The site on Csm2, a CRISPR system protein from a Candidatus Aminicenantes bacterium, poses a problem of mixed chemistry. Its helices present nonpolar and aromatic side chains among several arginines and a glutamate, so a binder has to cover greasy surface without burying charge that has no partner. The structures and binding outcomes described here all come from computation, and none has been measured.

Target sequence: MNYPKNFSSQSARPTPNNDNKVNEARIKKVLDGDAAEMNKYANELAEYYLPGKENEKLSTSQIRNFLDEIQKMKEFSANKLQLLRPKLAYAAGRHKGRVRDFRDLIEKLIEKTNKDNFDHFKNFVEAIVAYHRFHGGK

Starting design, a 65-residue helical minibinder: MSELSEEEEDELYQRFVEEYTRRFEEAEAQGTLDKEEFDEAYFALADEGPKEALELLRKIKVRDQ

Co-folded model of the target and the binder:
């Protein structure tokens, strides 16, 4: 049976990346200040990021380190947010697991973060970390 | 180029972060920041690896201070 040659199998990293839980509509609600959505989405993400295997145990400390960098930012700075990207890519590039999915979420968040919604961005990351600890992270 | 050990690869990633940050801040202070050049180097980490990313990063023109 001949199938179209444009099956593009090489791009079919079916990835679970489709399941990376990055949802732009929910991100928009969170960044617009919807606190109920913030908590609901953060809780779902935190459960998703919870490692099921020991080879992912570094993800908790990396998430916490990232939060620490964000908490040091007293005010919105687009350039300082840009400087967080390579640090997160470094963490994701060395390690397996949900750190890469977390990186993808943060990339989308940074793309949409500005002076007006910066506090909502920070609150969301803090919520993710808090729920992650609650669900069994350390 | 040849394969890298995990430790060598980690060192290159760390060096990329250090050089990216330094060059970015220098370009920002000089008013010459071109975010597209930095984005190109940043994405090369995932697409090609830290050696290639460093090569791209080091081609970004930064005034010798």
């Amino acid at each position: 049976m001949n199938y179209p040659k444009n099956f593009s199998s090489q791009s079919a990293r079916p990835t679970p990346n489709n399941d990376n839980k990055v949802n732009e509509a929910r991100i928009k609600k969170v960044l617009d200040g919807d606190a109920a959505e913030m908590n609901k989405y953060a809780n779902e993400l935190a459960e998703y990021y919870l490692p099921g295997k020991e080879n992912e145990k570094l993800s908790t400390s990396q998430i916490r380190n990232f939060l620490d960098e964000i908490q040091k930012m007293k005010e919105f700075s687009a350039n300082k947010l840009q400087l967080l990207r390579p640090k997160l890519a470094y963490a994701a590039g060395r390690h397996k697991g949900r750190v890469r999915d977390f990186r993808d979420l943060i990339e989308k968040l940074i793309e949409k973060t500005n002076k007006d919604n910066f506090d909502h961005f920070k609150n969301f990351v803090e919520a993710i970390v808090a729920y992650h600890r609650f669900h069994g992270g350390k | 180029m040849s394969e890298l050990s995990e430790e060598e690869e980690d060192e290159l990633y760390q060096r990329f972060v250090e050089e990216y940050t330094r060059r970015f801040e220098e370009a920002e202070a000089q008013g010459t920041l071109d975010k597209e050049e930095f984005d190109e180097a940043y994405f090369a980490l995932a697409d090609e690896g830290p050696k290639e990313a460093l090569e791209l990063l080091r081609k970004i023109k930064v005034r010798d201070q």

Substitutions are always in the binder. Residues numbered 79 or higher are the target's, and lower numbers are the binder's unless stated otherwise. Each step is built on the best design so far and compared with it.

## Step 1: position 42

Tyr42→Val removes a helix 2 ring that rests against Arg85, Pro86 and Ala89 and hydrogen-bonds to Glu107. The modelled interaction gets much stronger, and valine is carried forward.

Val42 touches only Arg85, but the binder settles differently. Glu6 gains a salt bridge to Arg94, and the backbone at Glu9 and Asp10 hydrogen-bonds to Tyr90, while Val17, Glu25 and Glu28 lose some packing. The bulky tyrosine may have obstructed a better overall fit.

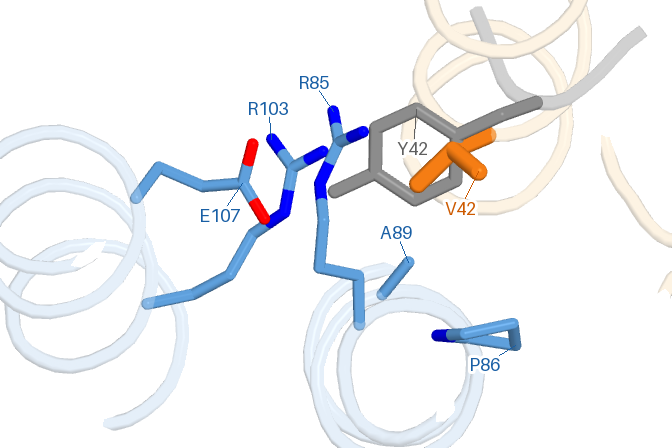
Tyr42→Val beside Arg85, Pro86, Ala89 and Glu107, with the old side chain gray, the new one orange and target residues blue. Only one of the repeated predictions is pictured each time, with dashes for its possible hydrogen bonds; a bond that most other predictions lack is treated as absent in the text.

## Step 2: positions 9, 43 and 45

In Glu9→Asp/Phe43→Glu/Leu45→Ile, the original Glu9 on helix 1 bonds to Tyr90 and Arg94. On helix 2, Phe43 grazes Arg85, Arg103 and Glu107, and Leu45 covers Pro86, Ala89 and Tyr90. The variant is predicted to bind more weakly and is dropped.

Asp9 loses both bonds, and Ile45 leaves Pro86. Glu43 pairs with Arg103 but sits near the like-charged Glu107. Any of these could carry the cost.

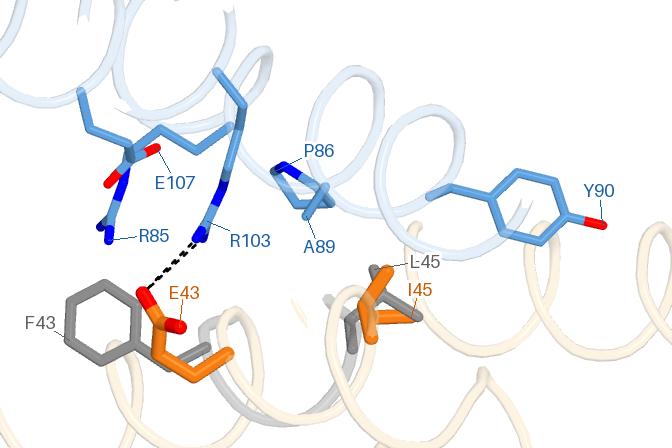
Leu45→Ile and Phe43→Glu with Pro86, Ala89, Tyr90, Arg103 and Glu107.

## Step 3: positions 21, 34 and 45

Thr21→Val/Asp34→Asn/Leu45→Phe alters a helix 1 contact with Leu83, a loop residue with no lasting contact, and the leucine over Pro86, Ala89 and Tyr90. The set is expected to hurt badly and is not kept.

Phe45 trades Ala89 for Lys87, and Val21 only skims the target. The binder moves, breaking the bonds gained in step 1, perhaps because the ring does not fit leucine's space.

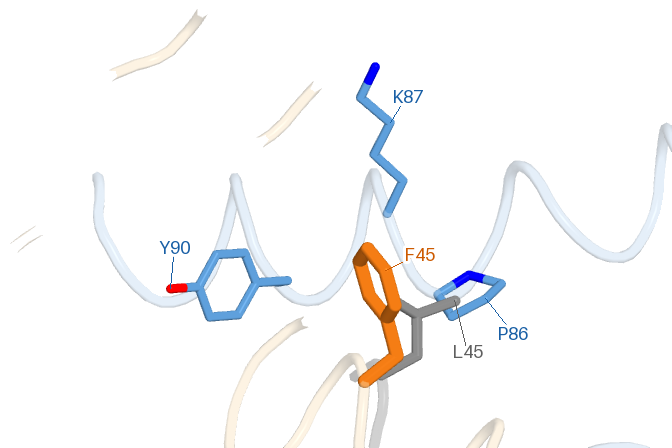
Leu45→Phe near Pro86, Lys87 and Tyr90, with the old binder laid onto the new pose.

## Step 4: positions 9, 28 and 46

Before Glu9→Val/Glu28→Gln/Ala46→Leu, Glu9 bonds to Tyr90 and Arg94, Glu28 hydrogen-bonds to Asn79, and Ala46 on helix 2 sits against Ala89. The modelled interaction gets far weaker, so the set is discarded.

No reliable bound arrangement emerges, which leaves no new contacts to read. Valine cannot form a salt bridge, and leucine may crowd Ala89.

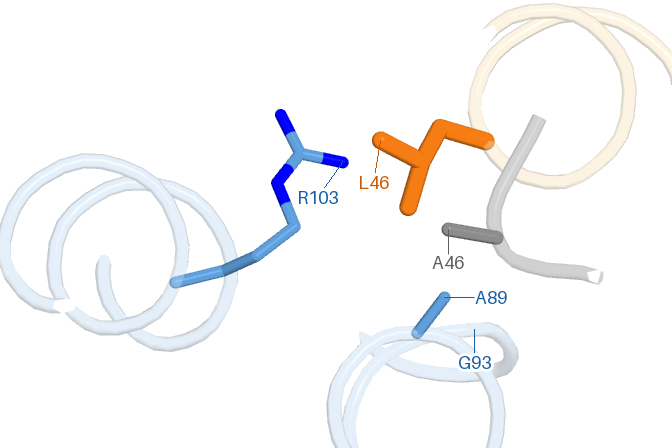
Ala46→Leu with Ala89, Gly93 and Arg103.

## Step 5: positions 13, 39 and 46

Tyr13→Arg/Asp39→Tyr/Ala46→Glu replaces a helix 1 ring lying on Pro86 and Tyr90, helix 2's salt bridge to Arg85, and the methyl group against Ala89. Predicted binding is much weaker, and none is retained.

The binder's placement becomes uncertain. Plausibly, it suffers from losing an ion pair while bringing charges onto nonpolar surface.

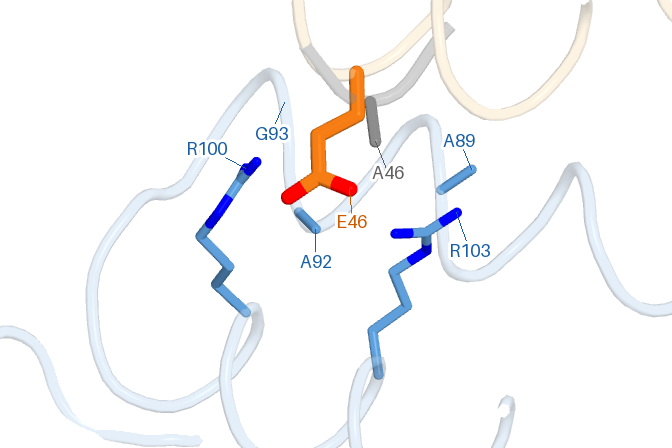
Ala46→Glu near Ala89, Arg100 and Arg103, with the variant laid onto the earlier pose.

## Step 6: positions 40, 42 and 45

Glu40→Arg/Val42→Asp/Leu45→Phe falls entirely on helix 2. Glu40 has no regular partner, Val42 leans on Arg85, and Leu45 covers Pro86, Ala89 and Tyr90. These substitutions are expected to hurt greatly and are set aside.

The model finds no convincing complex. Asp42 may be costly to shield from water, even beside an arginine, and Phe45 is again a suspect.

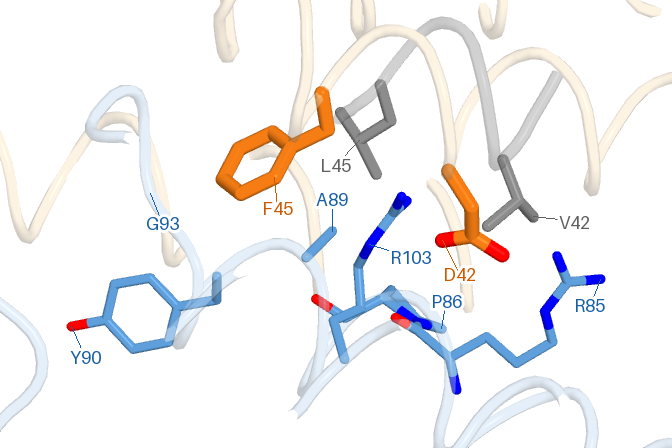
Val42→Asp and Leu45→Phe with Arg85, Pro86, Ala89 and Tyr90.

## Step 7: positions 9, 26 and 28

Glu9→Asp/Glu26→Leu/Glu28→Ala changes helix 1, where Glu9 bonds to Tyr90 and Arg94, Glu26 has no steady contact, and Glu28 hydrogen-bonds to Asn79. This design is predicted to bind more tightly, and all three substitutions are carried forward.

Asp9 keeps the backbone bond and packs against Tyr90, without the salt bridge. Leu26 stays clear of the target, and Ala28 hardly reaches Asn79. The contacts do not explain the gain, though leucine and alanine both suit a helix.

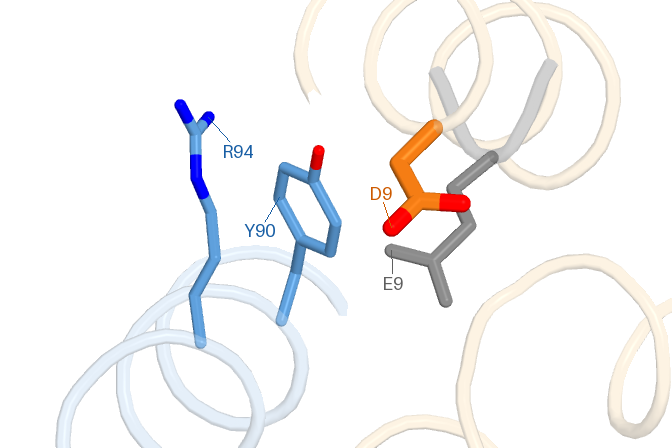
Glu9→Asp beside Tyr90 and Arg94.

## Step 8: positions 6, 16 and 46

With Glu6→Asn/Phe16→Asp/Ala46→Phe, helix 1 gives up side chains that pair with Arg94 and cover Pro86, and helix 2 its alanine against Ala89. The modelled interaction weakens sharply, and the variant is abandoned.

No dependable pose results. Aspartate is a poor partner for proline's hydrocarbon ring, and Phe46 may be too large.

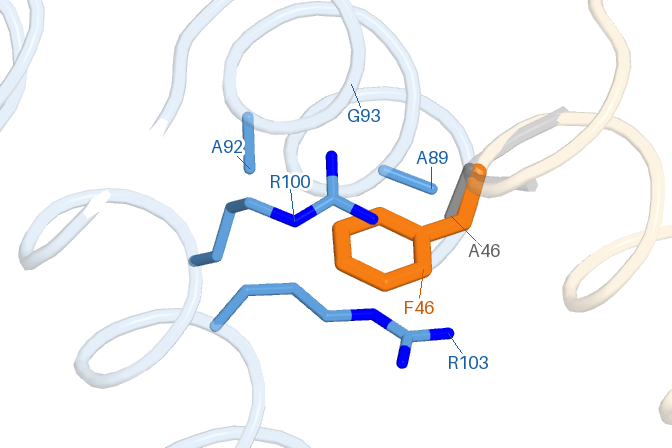
Ala46→Phe among Ala89, Ala92, Gly93, Arg100 and Arg103.

## Step 9: positions 6, 20 and 45

Glu6→Met/Tyr20→Lys/Leu45→Glu affects the salt bridge to Arg94 and the leucine over Pro86, Ala89 and Tyr90. It also replaces helix 1's Tyr20, which lies on Leu83 and Pro86 and hydrogen-bonds to the Gln82 backbone. Much weaker binding is predicted, so nothing is kept.

The complex is poorly defined, probably in part because charges replace the side chains covering Pro86.

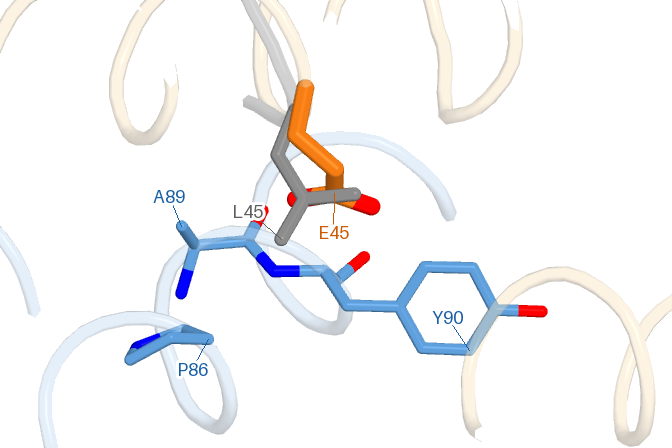
Leu45→Glu near Pro86, Ala89 and Tyr90, with the variant laid onto the earlier pose.

## Step 10: positions 6, 16 and 39

In Glu6→Met/Phe16→Trp/Asp39→Glu, the outgoing acids pair with Arg94 and Arg85 respectively, and Phe16 rests on Pro86. The combination is expected to hurt severely and goes no further.

The binder has no clear position on the target. Trp16 and Glu39 preserve their chemical type but add bulk or length, while Met6 removes a charge. Their effects cannot be separated.

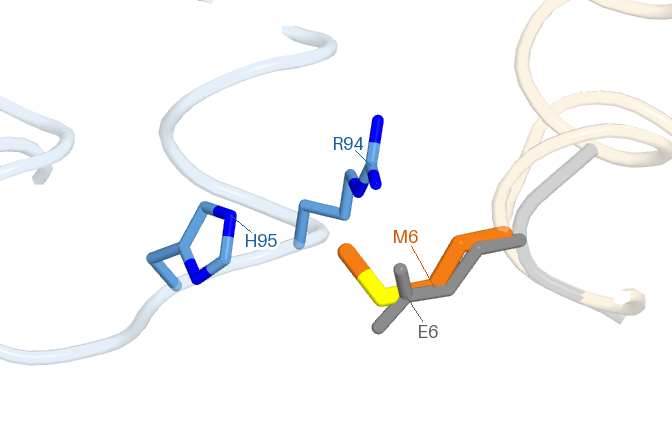
Glu6→Met beside Arg94 and His95, with the variant laid onto the earlier pose.

## Step 11: positions 9, 42 and 50

Asp9→Ile/Val42→Phe/Pro50→Ile replaces Val42, against Arg85, along with Tyr90's neighbors Asp9 and Pro50, the latter on helix 3. The modelled interaction gets much weaker, and the best design so far stands.

No trustworthy pose is found. Phe42 restores a ring where removing one helped, and the isoleucines may disturb the fit around Tyr90.

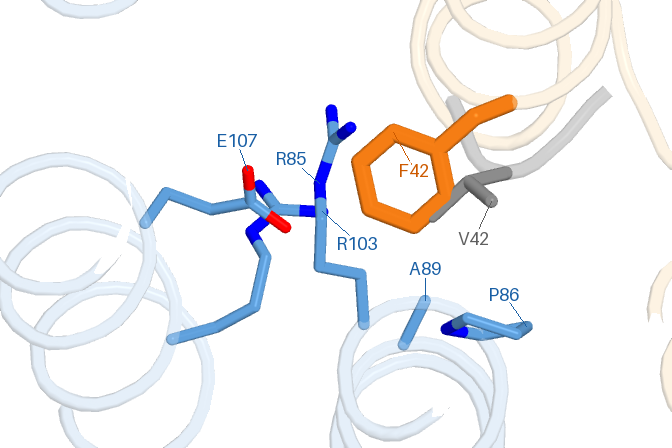
Val42→Phe with Arg85, Pro86, Ala89 and Glu107.

## Step 12: positions 20, 25 and 42

Tyr20→Arg/Glu25→Lys/Val42→Phe changes the tyrosine spanning Gln82, Leu83 and Pro86, a glutamate that brushes Leu83, and the valine on Arg85. The result is predicted to bind far more weakly and is dropped.

Its placement is unresolved. Besides the bulk at 42, added positive charge probably sits badly against this arginine-rich site.

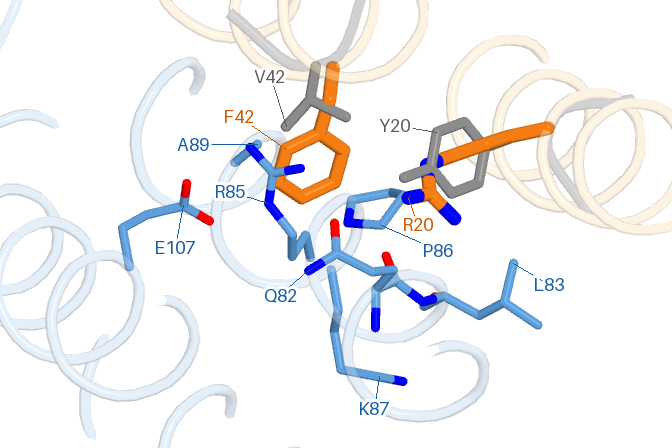
Val42→Phe and Tyr20→Arg near Gln82, Leu83, Arg85 and Pro86, with the variant laid onto the earlier pose.

## Step 13: position 39

Asp39→Tyr replaces the acid paired with Arg85. On its own it is expected to hurt greatly, so aspartate stays.

The binder no longer docks convincingly. The lost salt bridge, the added bulk or both are likely responsible, and this substitution could be enough to account for step 5.

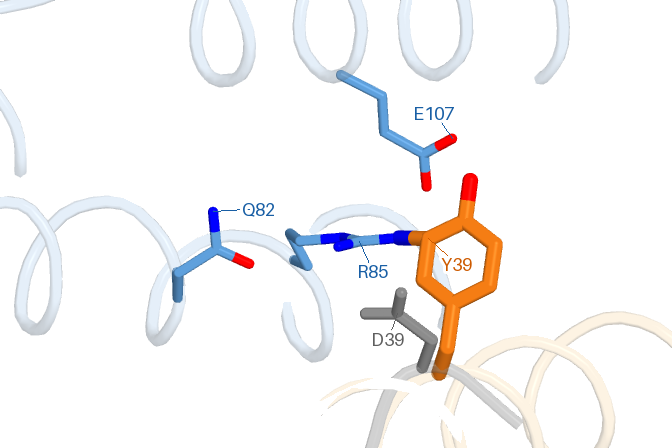
Asp39→Tyr with Gln82, Arg85 and Glu107.

## Step 14: positions 9, 43 and 45

Asp9→Glu/Phe43→Glu/Leu45→Ile starts from Asp9 against Tyr90, Phe43 skimming Arg85, Arg103 and Glu107, and Leu45 on Pro86, Ala89 and Tyr90. The modelled interaction gets weaker, and the set is left behind.

Glu9 regains Arg94, Glu43 pairs with Arg103 near Glu107, and Ala46's backbone bonds to Arg100. Ile45 again misses Pro86. As in step 2, the cost may lie at 43 or 45.

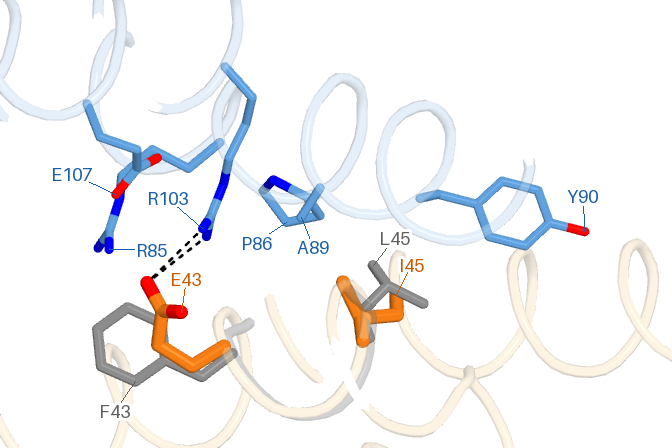
Leu45→Ile and Phe43→Glu with Pro86, Ala89, Tyr90, Arg103 and Glu107.

## Step 15: positions 20, 24 and 46

Tyr20→Lys/Phe24→Ile/Ala46→Met replaces helix 1 rings that together cover Asn79, Gln82, Leu83 and Pro86, plus the alanine facing Ala89. Predicted binding falls steeply, and the variant is discarded.

Lys20 makes no lasting contact, Ile24 retains only Leu83, and Met46 still meets Ala89. The binder shifts and loses its backbone bonds to Tyr90, suggesting that the rings may help seat the whole helix.

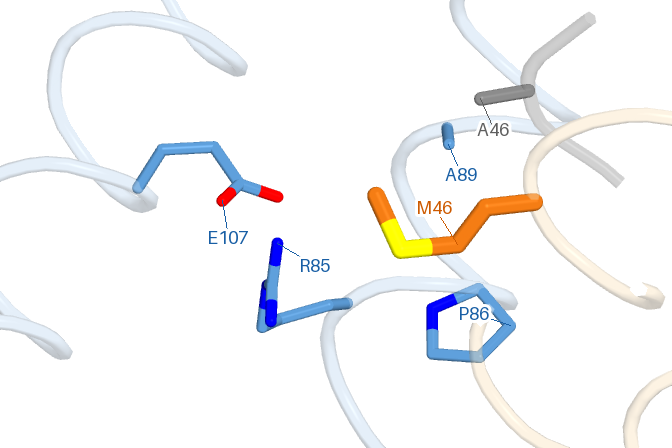
Ala46→Met near Arg85, Pro86 and Ala89, with the old binder laid onto the new pose.

## Step 16: positions 20, 45 and 47

Ahead of Tyr20→Gln/Leu45→Arg/Asp47→Met, Tyr20 and Leu45 both cover Pro86 and its neighbors, while Asp47 only grazes Arg100. The set is expected to hurt badly and is not adopted.

No credible complex forms in the model. Glutamine can hydrogen-bond but lacks tyrosine's flat face, and arginine probably suits the nonpolar patch poorly.

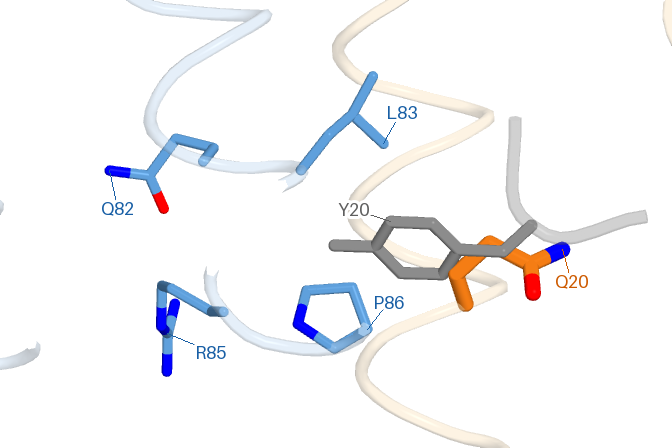
Tyr20→Gln with Gln82, Leu83, Arg85 and Pro86.

## Step 17: positions 10, 43 and 58

In Asp10→Glu/Phe43→Glu/Arg58→Leu, Asp10 on helix 1 bonds to Tyr90 and Arg94, Phe43 lightly touches Arg85, Arg103 and Glu107, and Arg58 on helix 3 has no steady partner. The modelled interaction gets stronger, and all three are carried forward.

Glu43 pairs with Arg103 despite the nearby Glu107. Glu10 barely reaches Tyr90, and Leu58 stays off the target. Asp9 swaps its backbone bond and packing for a different hydrogen bond to Tyr90, and Tyr20 gains packing on Gln82. The new salt bridge and a more negative binder may both help, but no substitution can be credited alone.

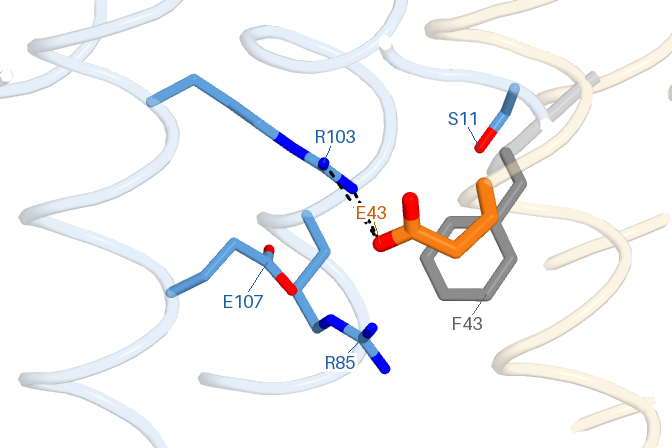
Phe43→Glu with Arg85, Arg103 and Glu107.

## Step 18: position 45

Leu45→Ile changes only the branching of the side chain over Pro86, Ala89 and Tyr90. The design is predicted to bind more weakly, so leucine stays.

Ile45 loses Pro86 and the binder shifts. New contacts, including Asp9 with the target's Gln62, come with the loss of the Glu6–Arg94 salt bridge and Tyr20's bond to Gln82. Branching near the backbone probably spoils the fit, which may also explain steps 2 and 14.

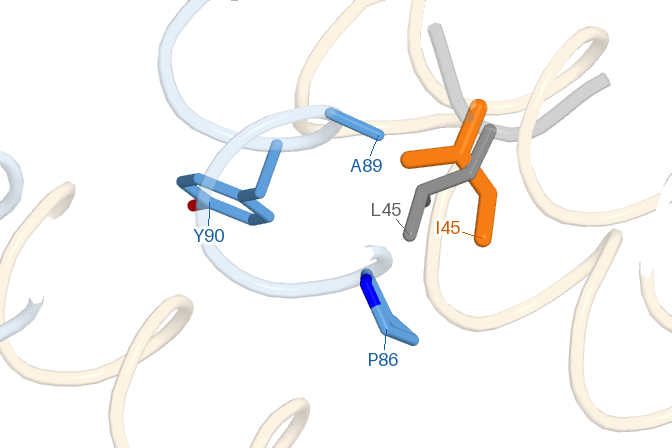
Leu45→Ile with Pro86, Ala89 and Tyr90.

## What the predictions favor

The best design overall comes from step 17 and is predicted to bind much more tightly than the start, with a confidently modelled interface. It carries Glu9→Asp/Asp10→Glu/Glu26→Leu/Glu28→Ala/Tyr42→Val/Phe43→Glu/Arg58→Leu.

Final sequence: MSELSEEEDEELYQRFVEEYTRRFELAAAQGTLDKEEFDEAVEALADEGPKEALELLLKIKVRDQ

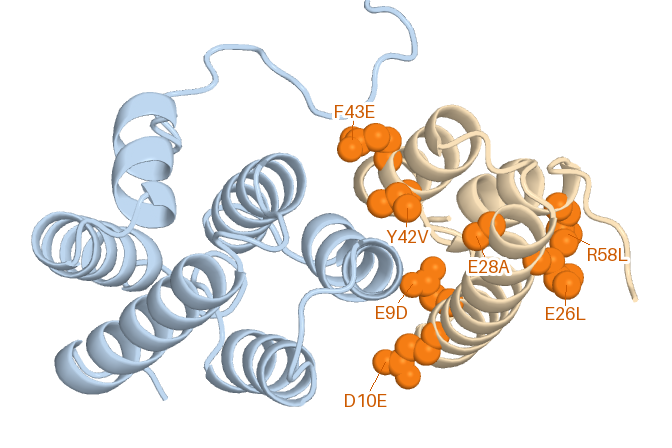
The final complex, with the target pale blue, the binder pale orange and side chains that differ from the start as orange spheres.

The predictions favor a nonpolar center bordered by acids. Aromatic rings at binder positions 13, 16, 20 and 24 cover the target from Asn79 to Tyr90, with Tyr20 also bonding to the Gln82 backbone. Leu45 spans Pro86, Ala89 and Tyr90, and Pro50 and Asp9 also meet Tyr90. Small side chains suit 42 and 46. Around this center, Glu6 pairs with Arg94, Asp39 with Arg85, Glu43 with Arg103 and Asp47 with Arg100.

Single substitutions give the firmest advice: the models prefer valine to tyrosine at 42, aspartate to tyrosine at 39, and leucine to isoleucine at 45. Combined substitutions argue more tentatively against enlarging Ala46, removing the acid at 6, or placing charged or polar side chains at 13, 16, 20 and 45.